# A minibinder along the strand edge of a CENP-V/GFA protein

The starting design was a 65-residue minibinder that laid its fourth strand along a CENP-V/GFA domain-containing protein from Stappiaceae, pairing backbone to backbone.

Target: MSFEGGCLCGQVRYVSNVAPITTVHCCCTDCRRIGGTGHATHTVVTTDAFECSGALTEYEKVADSGNRINRRFCPTCGSAIFHTRDGLEGMVVLRTSSLDDPEAVKPERVLYTGSAVSWDVIDRSIPAFEKMSRPPTRR

Starting design: GRRRRRYKVKVEISPESRDYNGNTVYYIKLKAFRGGQLLVVVYRAAPTKAAARRIARRLRRKYAQ

This is the structural model for those sequences.
Amino acid sequence: MSFEGGCLCGQVRYVSNVAPITTVHCCCTDCRRIGGTGHATHTVVTTDAFECSGALTEYEKVADSGNRINRRFCPTCGSAIFHTRDGLEGMVVLRTSSLDDPEAVKPERVLYTGSAVSWDVIDRSIPAFEKMSRPPTRR
Amino acid sequence: GRRRRRYKVKVEISPESRDYNGNTVYYIKLKAFRGGQLLVVVYRAAPTKAAARRIARRLRRKYAQ
């Protein structure tokens, strides 16, 4: 089953031909700033069948951990699309809001709750971590 | 370009790695640019270096025309 998505203006489109590994909310400051609310939601897929077309701007930032995070967004409409990072080799982290069918996935964890803002409603029924949880495992 | 847009293409093959399931894998990453603008990103994976090289050659041909 393929998962497709893109930007608001339609000029960026992607496809992933593998099922998502996990979906998470992240409340860290960087994710708040790119997410358009108090957090961002990310869906992780493997790189073995991913393709994205359209004009993209890359923004690279070295996190406090020392890992490089390379974010891609549409320069026309500003939509965040996906990122890759050191420590997650072979994975692409999609912005869940960019999926054509976001109901096909379900958040499983909330990360960086120590940075959450008080007005942001966070799902209390799923595991929550003050910082990063351990990496995704096989299912 | 002629029949299709010409790209400047960069393709990389990773060192030997382990995938999510613990199997040996080589990751292939393609970026295609026109006028300095990133326009295509393709990710693939292969179980052997020889297969990864074949995928990289196919991707170069597809986008470098």
């Amino acid at each position: 089953m393929s998962f497709e998505g893109g930007c608001l203006c339609g000029q960026v489109r992607y496809v992933s031909n593998v099922a998502p590994i996990t979906t998470v909310h992240c409340c860290c400051t960087d994710c708040r700033r790119i997410g358009g609310t108090g957090h961002a939601t990310h869906t992780v897929v493997t790189t073995d069948a991913f393709e994205c077309s359209g004009a993209l701007t890359e923004y690279e930032k070295v996190a406090d951990s020392g890992n490089r995070i390379n974010r891609r967004f549409c320069p026309t409409c500003g939509s965040a699309i996906f990122h890759t990072r050191d420590g997650l080799e072979g994975m692409v982290v999609l912005r869940t809001s960019s999926l054509d069918d976001p109901e096909a996935v379900k958040p499983e964890r909330v990360l960086y709750t120590g940075s959450a803002v008080s007005w942001d409603v966070i799902d209390r029924s799923i595991p929550a971590f003050e910082k990063m949880s351990r990496p995704p495992t096989r299912r | 370009g002629r029949r299709r847009r010409r790209y400047k293409v960069k393709v990389e093959i990773s060192p030997e790695s382990r995938d999510y399931n613990g199997n040996t894998v080589y990751y292939i990453k393609l970026k295609a640019f026109r006028g300095g603008q990133l326009l295509v990103v393709v990710y693939r994976a292969a179980p052997t270096k020889a297969a990864a090289r074949r995928i990289a050659r196919r991707l170069r041909r597809k986008y470098a025309q």

Binder residues L38 to R44 made backbone hydrogen bonds with the target stretch from L56 back to T47. On the binder's third strand, Y27 rested on the target's E89 and G90, while a binder loop carrying Y20 reached the target's C-terminal tail. All structures and outcomes here were computed, not measured.

## The paired strand and its surroundings

Round 1 was R4H+Y27F+L39M. R4, in a loop, had no stable contact, Y27 lay on target E89 and G90, and L39 touched target A55 while bonding to the backbone of target G54. Against the target, this form was predicted to perform better than the start, and it became the best design so far. F27 and M39 kept the old contacts and H4 added none, so the contacts don't explain the gain.

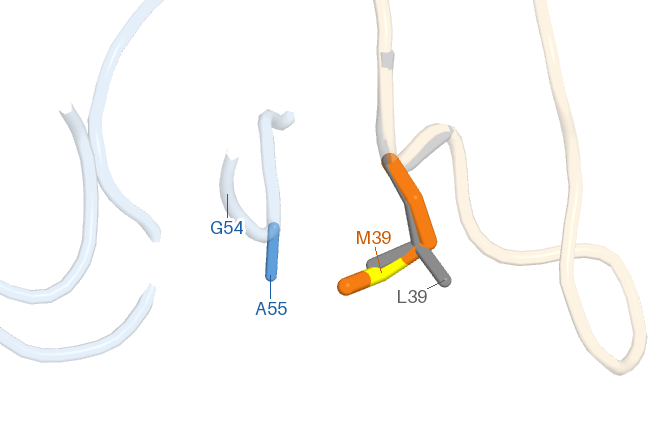
L39M beside target G54 and A55, with the old side chain gray, the new one orange and target residues blue. Each close-up shows one of several predicted models, with close polar atoms joined by dashes; the discussion ignores those that don't recur across predictions.

Round 2 added S17A+V41I+R44Y. S17 grazed target E89, and V41 paired with target C52 and touched F82. R44 bonded to the target backbone at T47 and F50 and formed a salt bridge with E51. From what the model said, the set likely had no effect on binding, and it was not kept. A17 lost its contact, I41 behaved like valine, and Y44 lay against target A49 and E51, hydrogen bonding to the latter. Binder K62 picked up a salt bridge to that glutamate, perhaps compensating.

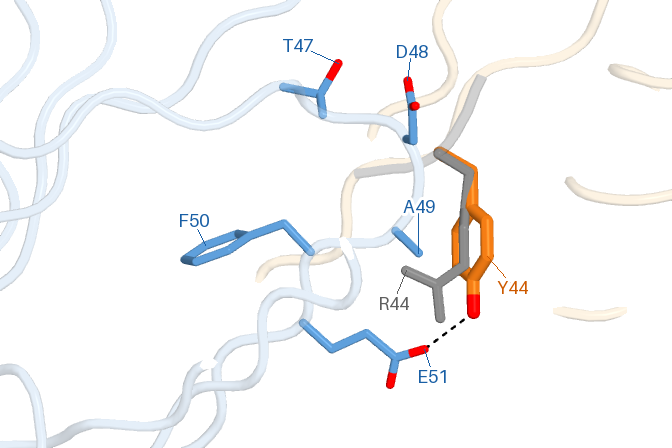
R44Y with target T47, D48, A49, F50 and E51.

Round 3 tried G22W, at a third-strand position with no lasting target contact. The prediction was no gain, no loss, so glycine stayed. The tryptophan found no partner either, which probably made its bulk irrelevant.

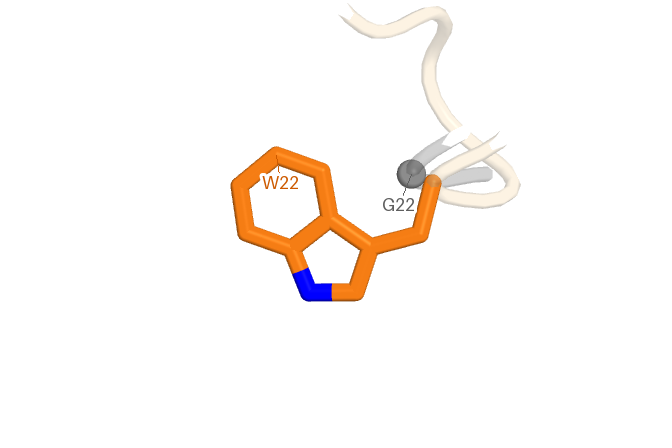
G22W, with no target residue near enough to draw.

Round 4 made the replacement V42Y in the paired strand, where valine leaned on target E51. For this variant, the modelled interface bound far worse. Y42 still touched that glutamate, but binder R44 lost its salt bridge to it and its hydrogen bond to the backbone of target F50. The larger ring may have crowded the arginine out.

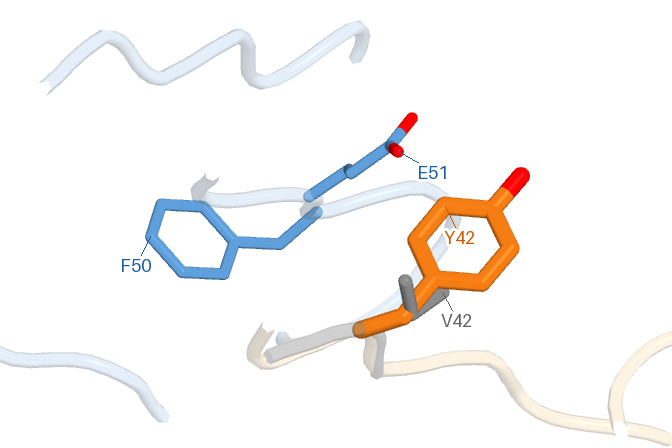
V42Y next to target F50 and E51.

Round 5 combined N21D+K31R+V42R. N21 touched target R138, K31 bridged to target E58 near the like-charged R72, and V42 met target E51. This form was predicted to perform far worse than the best design so far. The model could not place it reliably, leaving no contacts to read. Bulk at binder position 42 would fit round 4, but it was not isolated here.

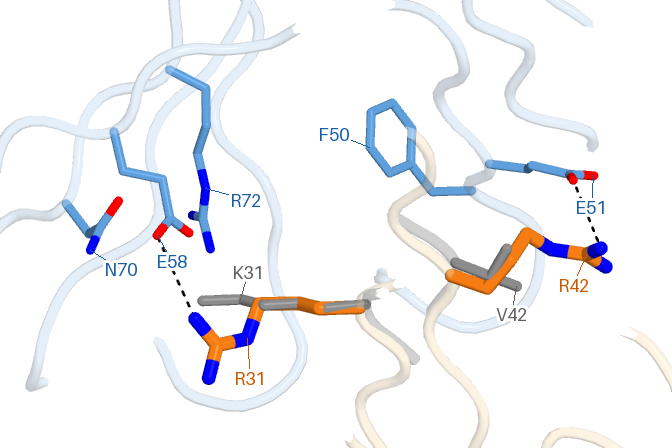
V42R and K31R among target F50, E51, E58, N70 and R72.

## Binder position 38 and the loop facing the target's tail

Round 6 was N21Y+L38H+K62R. N21 sat against target R138, L38 paired with target L56 and nestled against L56 and E58, and K62, on the helix, brushed target E51. According to the model, the set likely diminished binding greatly. H38 kept the leucine's contacts and hydrogen bonded to target E58, and R62 bridged to target E51. However, Y21 only grazed target R138, and binder Y43 came off target T84. The new polar bonds apparently could not offset what was lost.

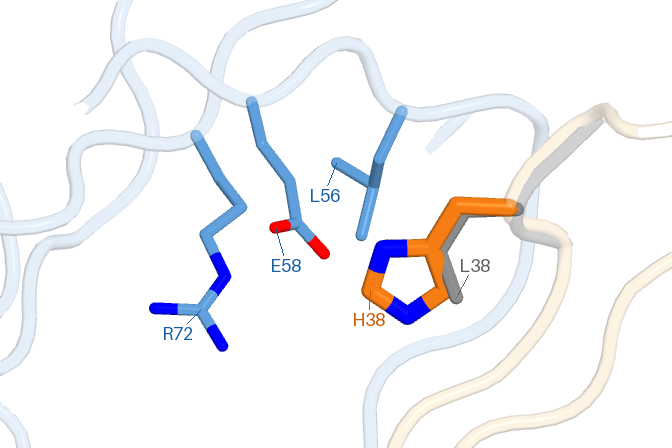
L38H with target L56, E58 and R72.

Round 7 tried Y20V+L38H+R44K. Y20 lay against target I21 and R138, L38 against target L56 and E58, and R44 held its salt bridge with target E51. The variant was dropped, with far worse predicted binding. No dependable binding arrangement emerged, and since each replacement altered a contact residue, any could have contributed.

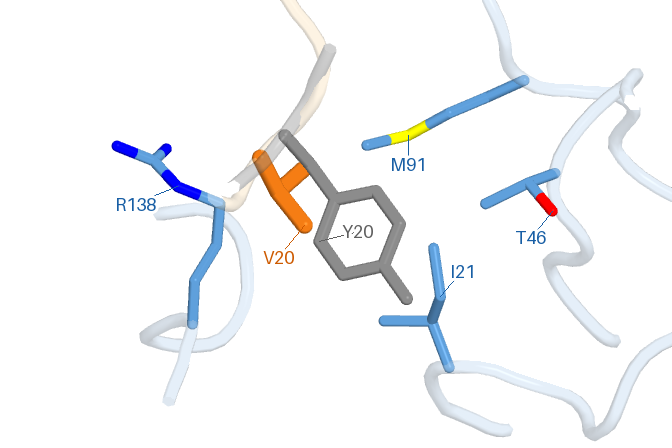
Y20V laid onto the earlier design's pose, near target I21, T46, M91 and R138.

Round 8 made L38S alone, changing the side chain that covered target L56 and E58. The computed interface bound far worse, and the binder had no clear placement. Serine can make the same backbone bonds, so the loss of leucine's nonpolar bulk was a likely cause.

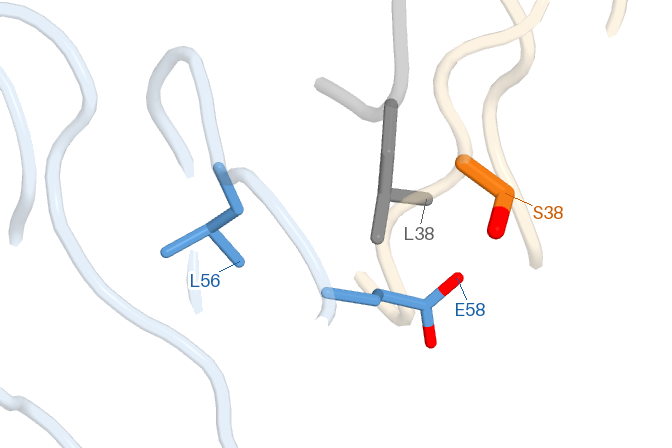
L38S overlaid on the earlier design's pose, with target L56 and E58.

Round 9 tried L38F at the same spot over target L56 and E58. This form was predicted to perform far worse than the best design so far, again without a trustworthy fit. Hydrophobicity alone seemed insufficient, and the site may need leucine's size and branched shape.

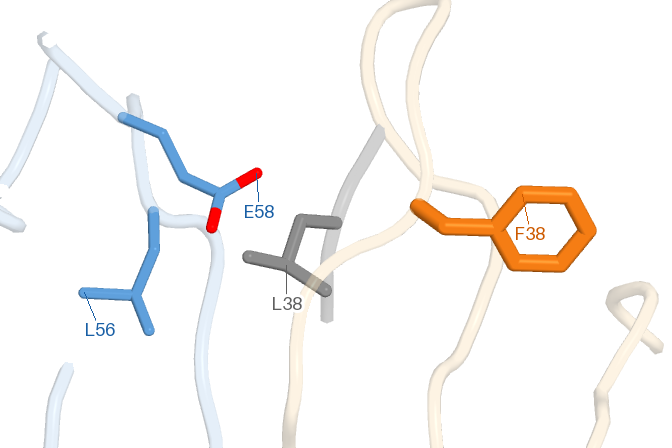
L38F superimposed on the earlier design's pose, with target L56 and E58.

Round 10 took N21Y by itself, replacing the loop asparagine that touched target R138. From what the model said, it likely enhanced binding, and it was carried forward. Y21 had no stable target contact, so the contacts offer no explanation. The result did suggest that round 6 had suffered from its other replacements.

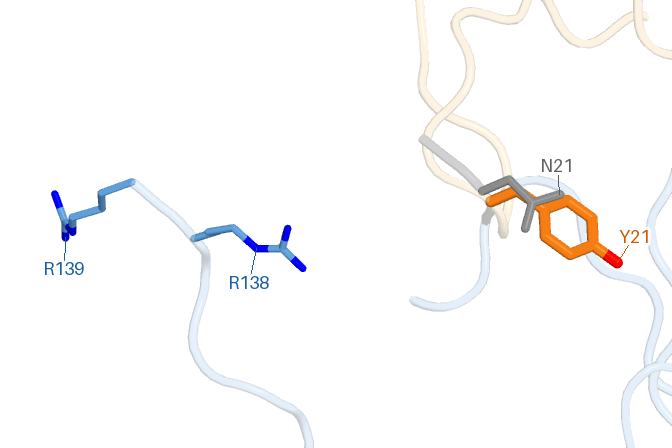
N21Y near target R138 and R139.

## The patch around target F50 and V92

Round 11 was D19N+Y26H+Y43M. Neither D19 nor Y26 made a lasting contact. Y43 paired with target F50, lay against target T47, F50, T84 and V92, and hydrogen bonded to target R72. The variant was a keeper, predicted to bind better, and became the best design so far.

M43 kept those contacts except for target T84 and R72. N19 grazed target R138, binder Y20 settled against that arginine again, and H26 stayed uninvolved, while binder K29 came near the like-charged target R72. Flexible methionine may suit this largely nonpolar patch, though this round could not assign the credit.

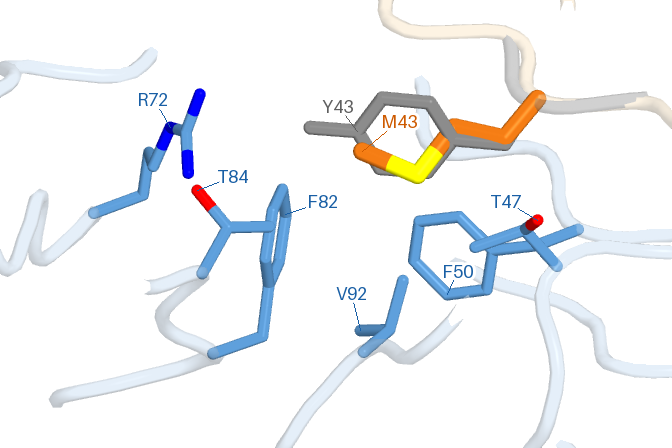
Y43M among target T47, F50, R72, F82, T84 and V92.

Round 12 tried E16P+S17M+K62R. E16, in a loop, had no steady partner, while S17 skimmed target E89 and K62 skimmed target E51. The modelled interface bound about the same, so the set was left behind. M17 now rested on target E89, R62 bridged to target E51 and binder Y21 reached target T46, but binder A45 left target D48. These changes may have cancelled out, or simply mattered little.

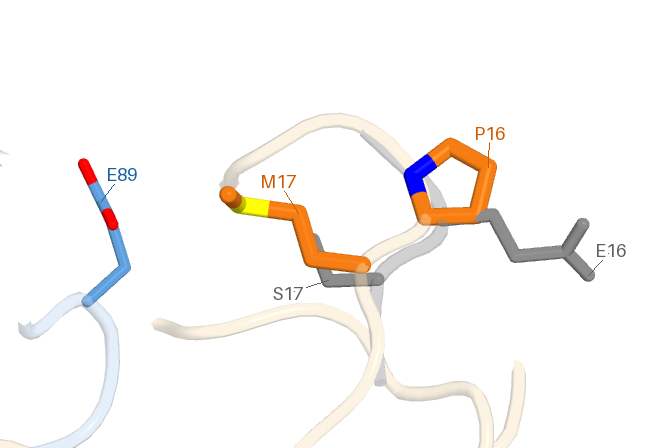
S17M and E16P with target E89.

Round 13 combined N19T+M43N+A45F. N19 brushed target R138, M43 covered target T47, F50 and V92, and A45 sat against target D48. Against the target, this form was predicted to perform far worse, and its position could not be established. A short polar asparagine on the nonpolar patch and a large ring in alanine's space were both plausible causes.

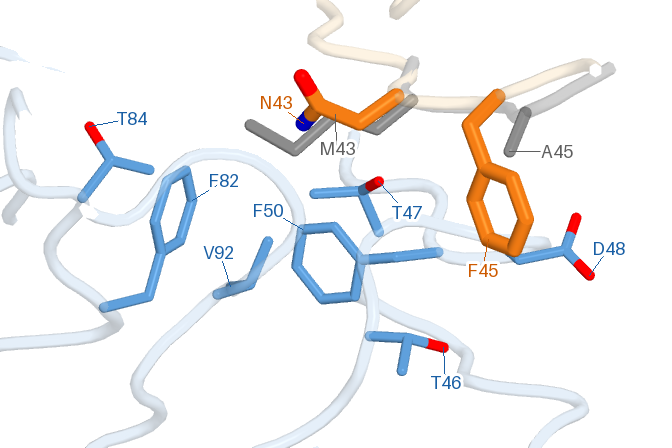
M43N and A45F with target T46, T47, D48, F50, F82, T84 and V92.

Round 14 was Y21W+K31R+M43K. Y21 by now lightly touched target T46, R138 and R139, K31 bridged to target E58, and M43 lay on target T47, F50 and V92. The model indicated that the set likely diminished binding. W21 rested on target T46 and K43 kept methionine's contacts, but R31 lost the salt bridge and binder L38 also came off target E58. Either that loosening or a charge on the nonpolar patch could explain it.

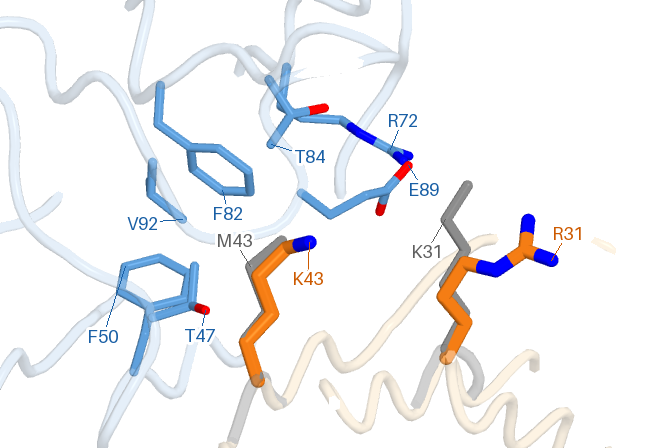
M43K and K31R with target residues including T47, F50, R72 and V92.

## The flanking contacts and the strand ends

Round 15 tried Y20A+F27N+M43Y. Y20 lay against target I21, M91 and R138 and hydrogen bonded to the target backbone at P136 and T137. F27 covered target E89 and G90, and M43 covered target T47, F50 and V92. The variant was dropped, its predicted binding far worse.

A20 only skimmed target I21, T46 and M91, and N27 traded its packing for a hydrogen bond to target T47. Y43 recovered its earlier contacts. Removing both flanking rings probably cost a good deal, although the return to tyrosine may have contributed.

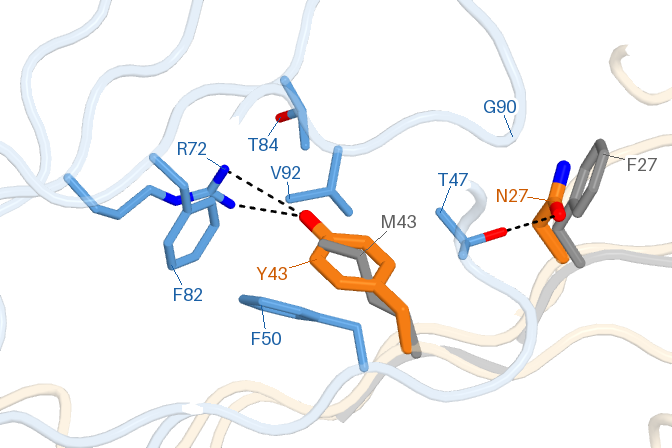
M43Y and F27N with target residues including T47, F50, R72, G90 and V92.

Round 16 made F27M alone, replacing the ring over target E89 and G90. For this variant, the computed interface bound worse. M27 touched the same residues, so the difference may lie in shape: a flat, rigid ring can cover the backbone around a glycine more fully than a flexible chain can.

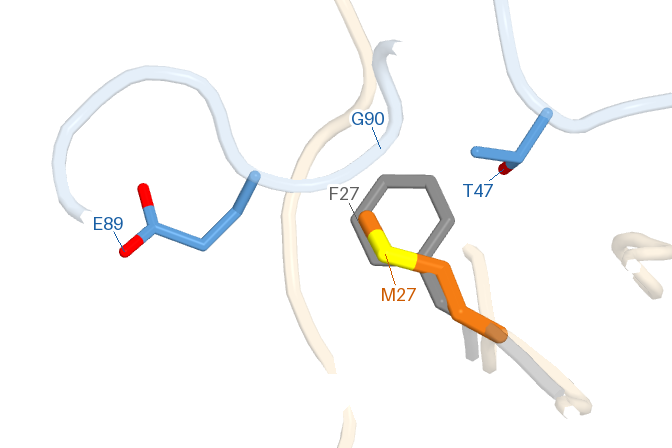
F27M beside target T47, E89 and G90.

Round 17 repeated L38F on the updated design, where leucine still lay against target L56 and E58. The form was predicted to perform far worse than the best design so far. Once more it had no reliable placement, suggesting that the replacements kept since round 9 had not made this site more tolerant.

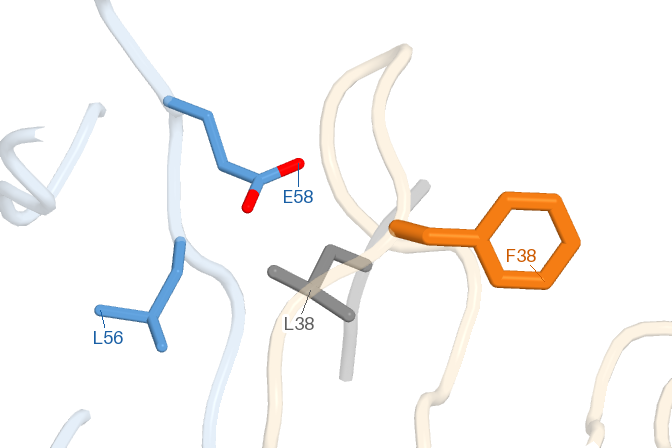
L38F placed on the earlier design's pose, beside target L56 and E58.

Round 18 was H26Y+Q37R+M43Y. H26 had no stable contact, Q37 touched target A55 and bonded to the backbone of target L56, and M43 sat on target T47, F50 and V92. From what the model said, the set likely diminished binding.

R37 reached target P75 but gave up the hydrogen bond, Y43 added target T84, and Y26 remained unengaged. Binder Y20 came off target R138 and binder M39 off target G54, while binder K29 moved away from target R72. The lost bond and packing may have outweighed the additions, but no replacement could be singled out.

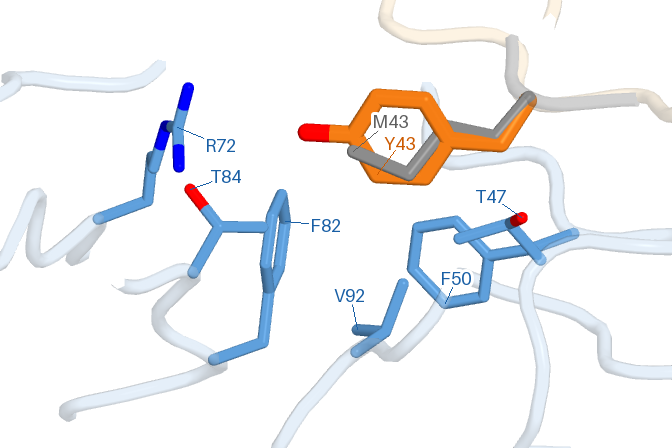
M43Y among target T47, F50, R72, F82, T84 and V92.

## The interface as a whole

The best design overall came from round 11 and carried R4H+D19N+N21Y+Y26H+Y27F+L39M+Y43M. It was predicted to bind far better than the start, with a confidently modelled interface.

Final design: GRRHRRYKVKVEISPESRNYYGNTVHFIKLKAFRGGQLMVVVMRAAPTKAAARRIARRLRRKYAQ

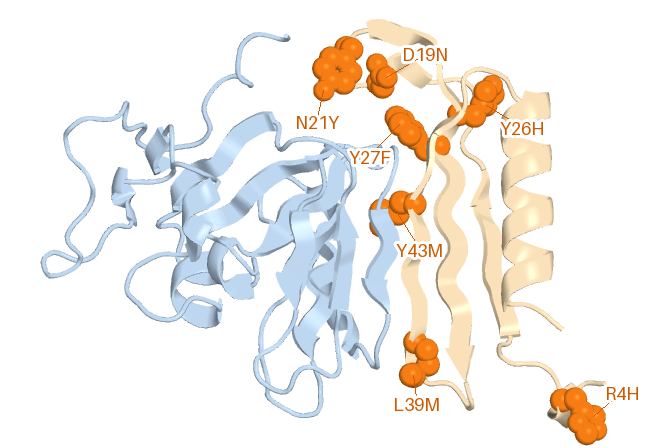
The whole final complex, with the target pale blue, the binder pale orange and side chains that differ from the start as orange spheres.

For this target, the predictions favor a binder strand paired along target T47 to L56, with leucine at binder position 38. Serine and phenylalanine there each sharply reduced predicted binding, as did both sets containing histidine. Along the same strand they favor a branched nonpolar residue at 41, compact valine at 42, and a side chain at 44 that can bond to target E51. Position 43 appears to suit an uncharged, largely nonpolar residue such as methionine, though it was never changed alone.

On the binder's flanks, the predictions favor an aromatic ring at 27 over target E89 and G90. More tentatively, they favor keeping Y20 against the target's tail, K31 opposite target E58 and Q37 bonded to target L56. They argue against bulk at binder position 42 and, on evidence from combined replacements only, against asparagine or lysine at 43. Extra contacts alone were a poor guide, since several variants gained hydrogen bonds or salt bridges with no improvement in predicted binding.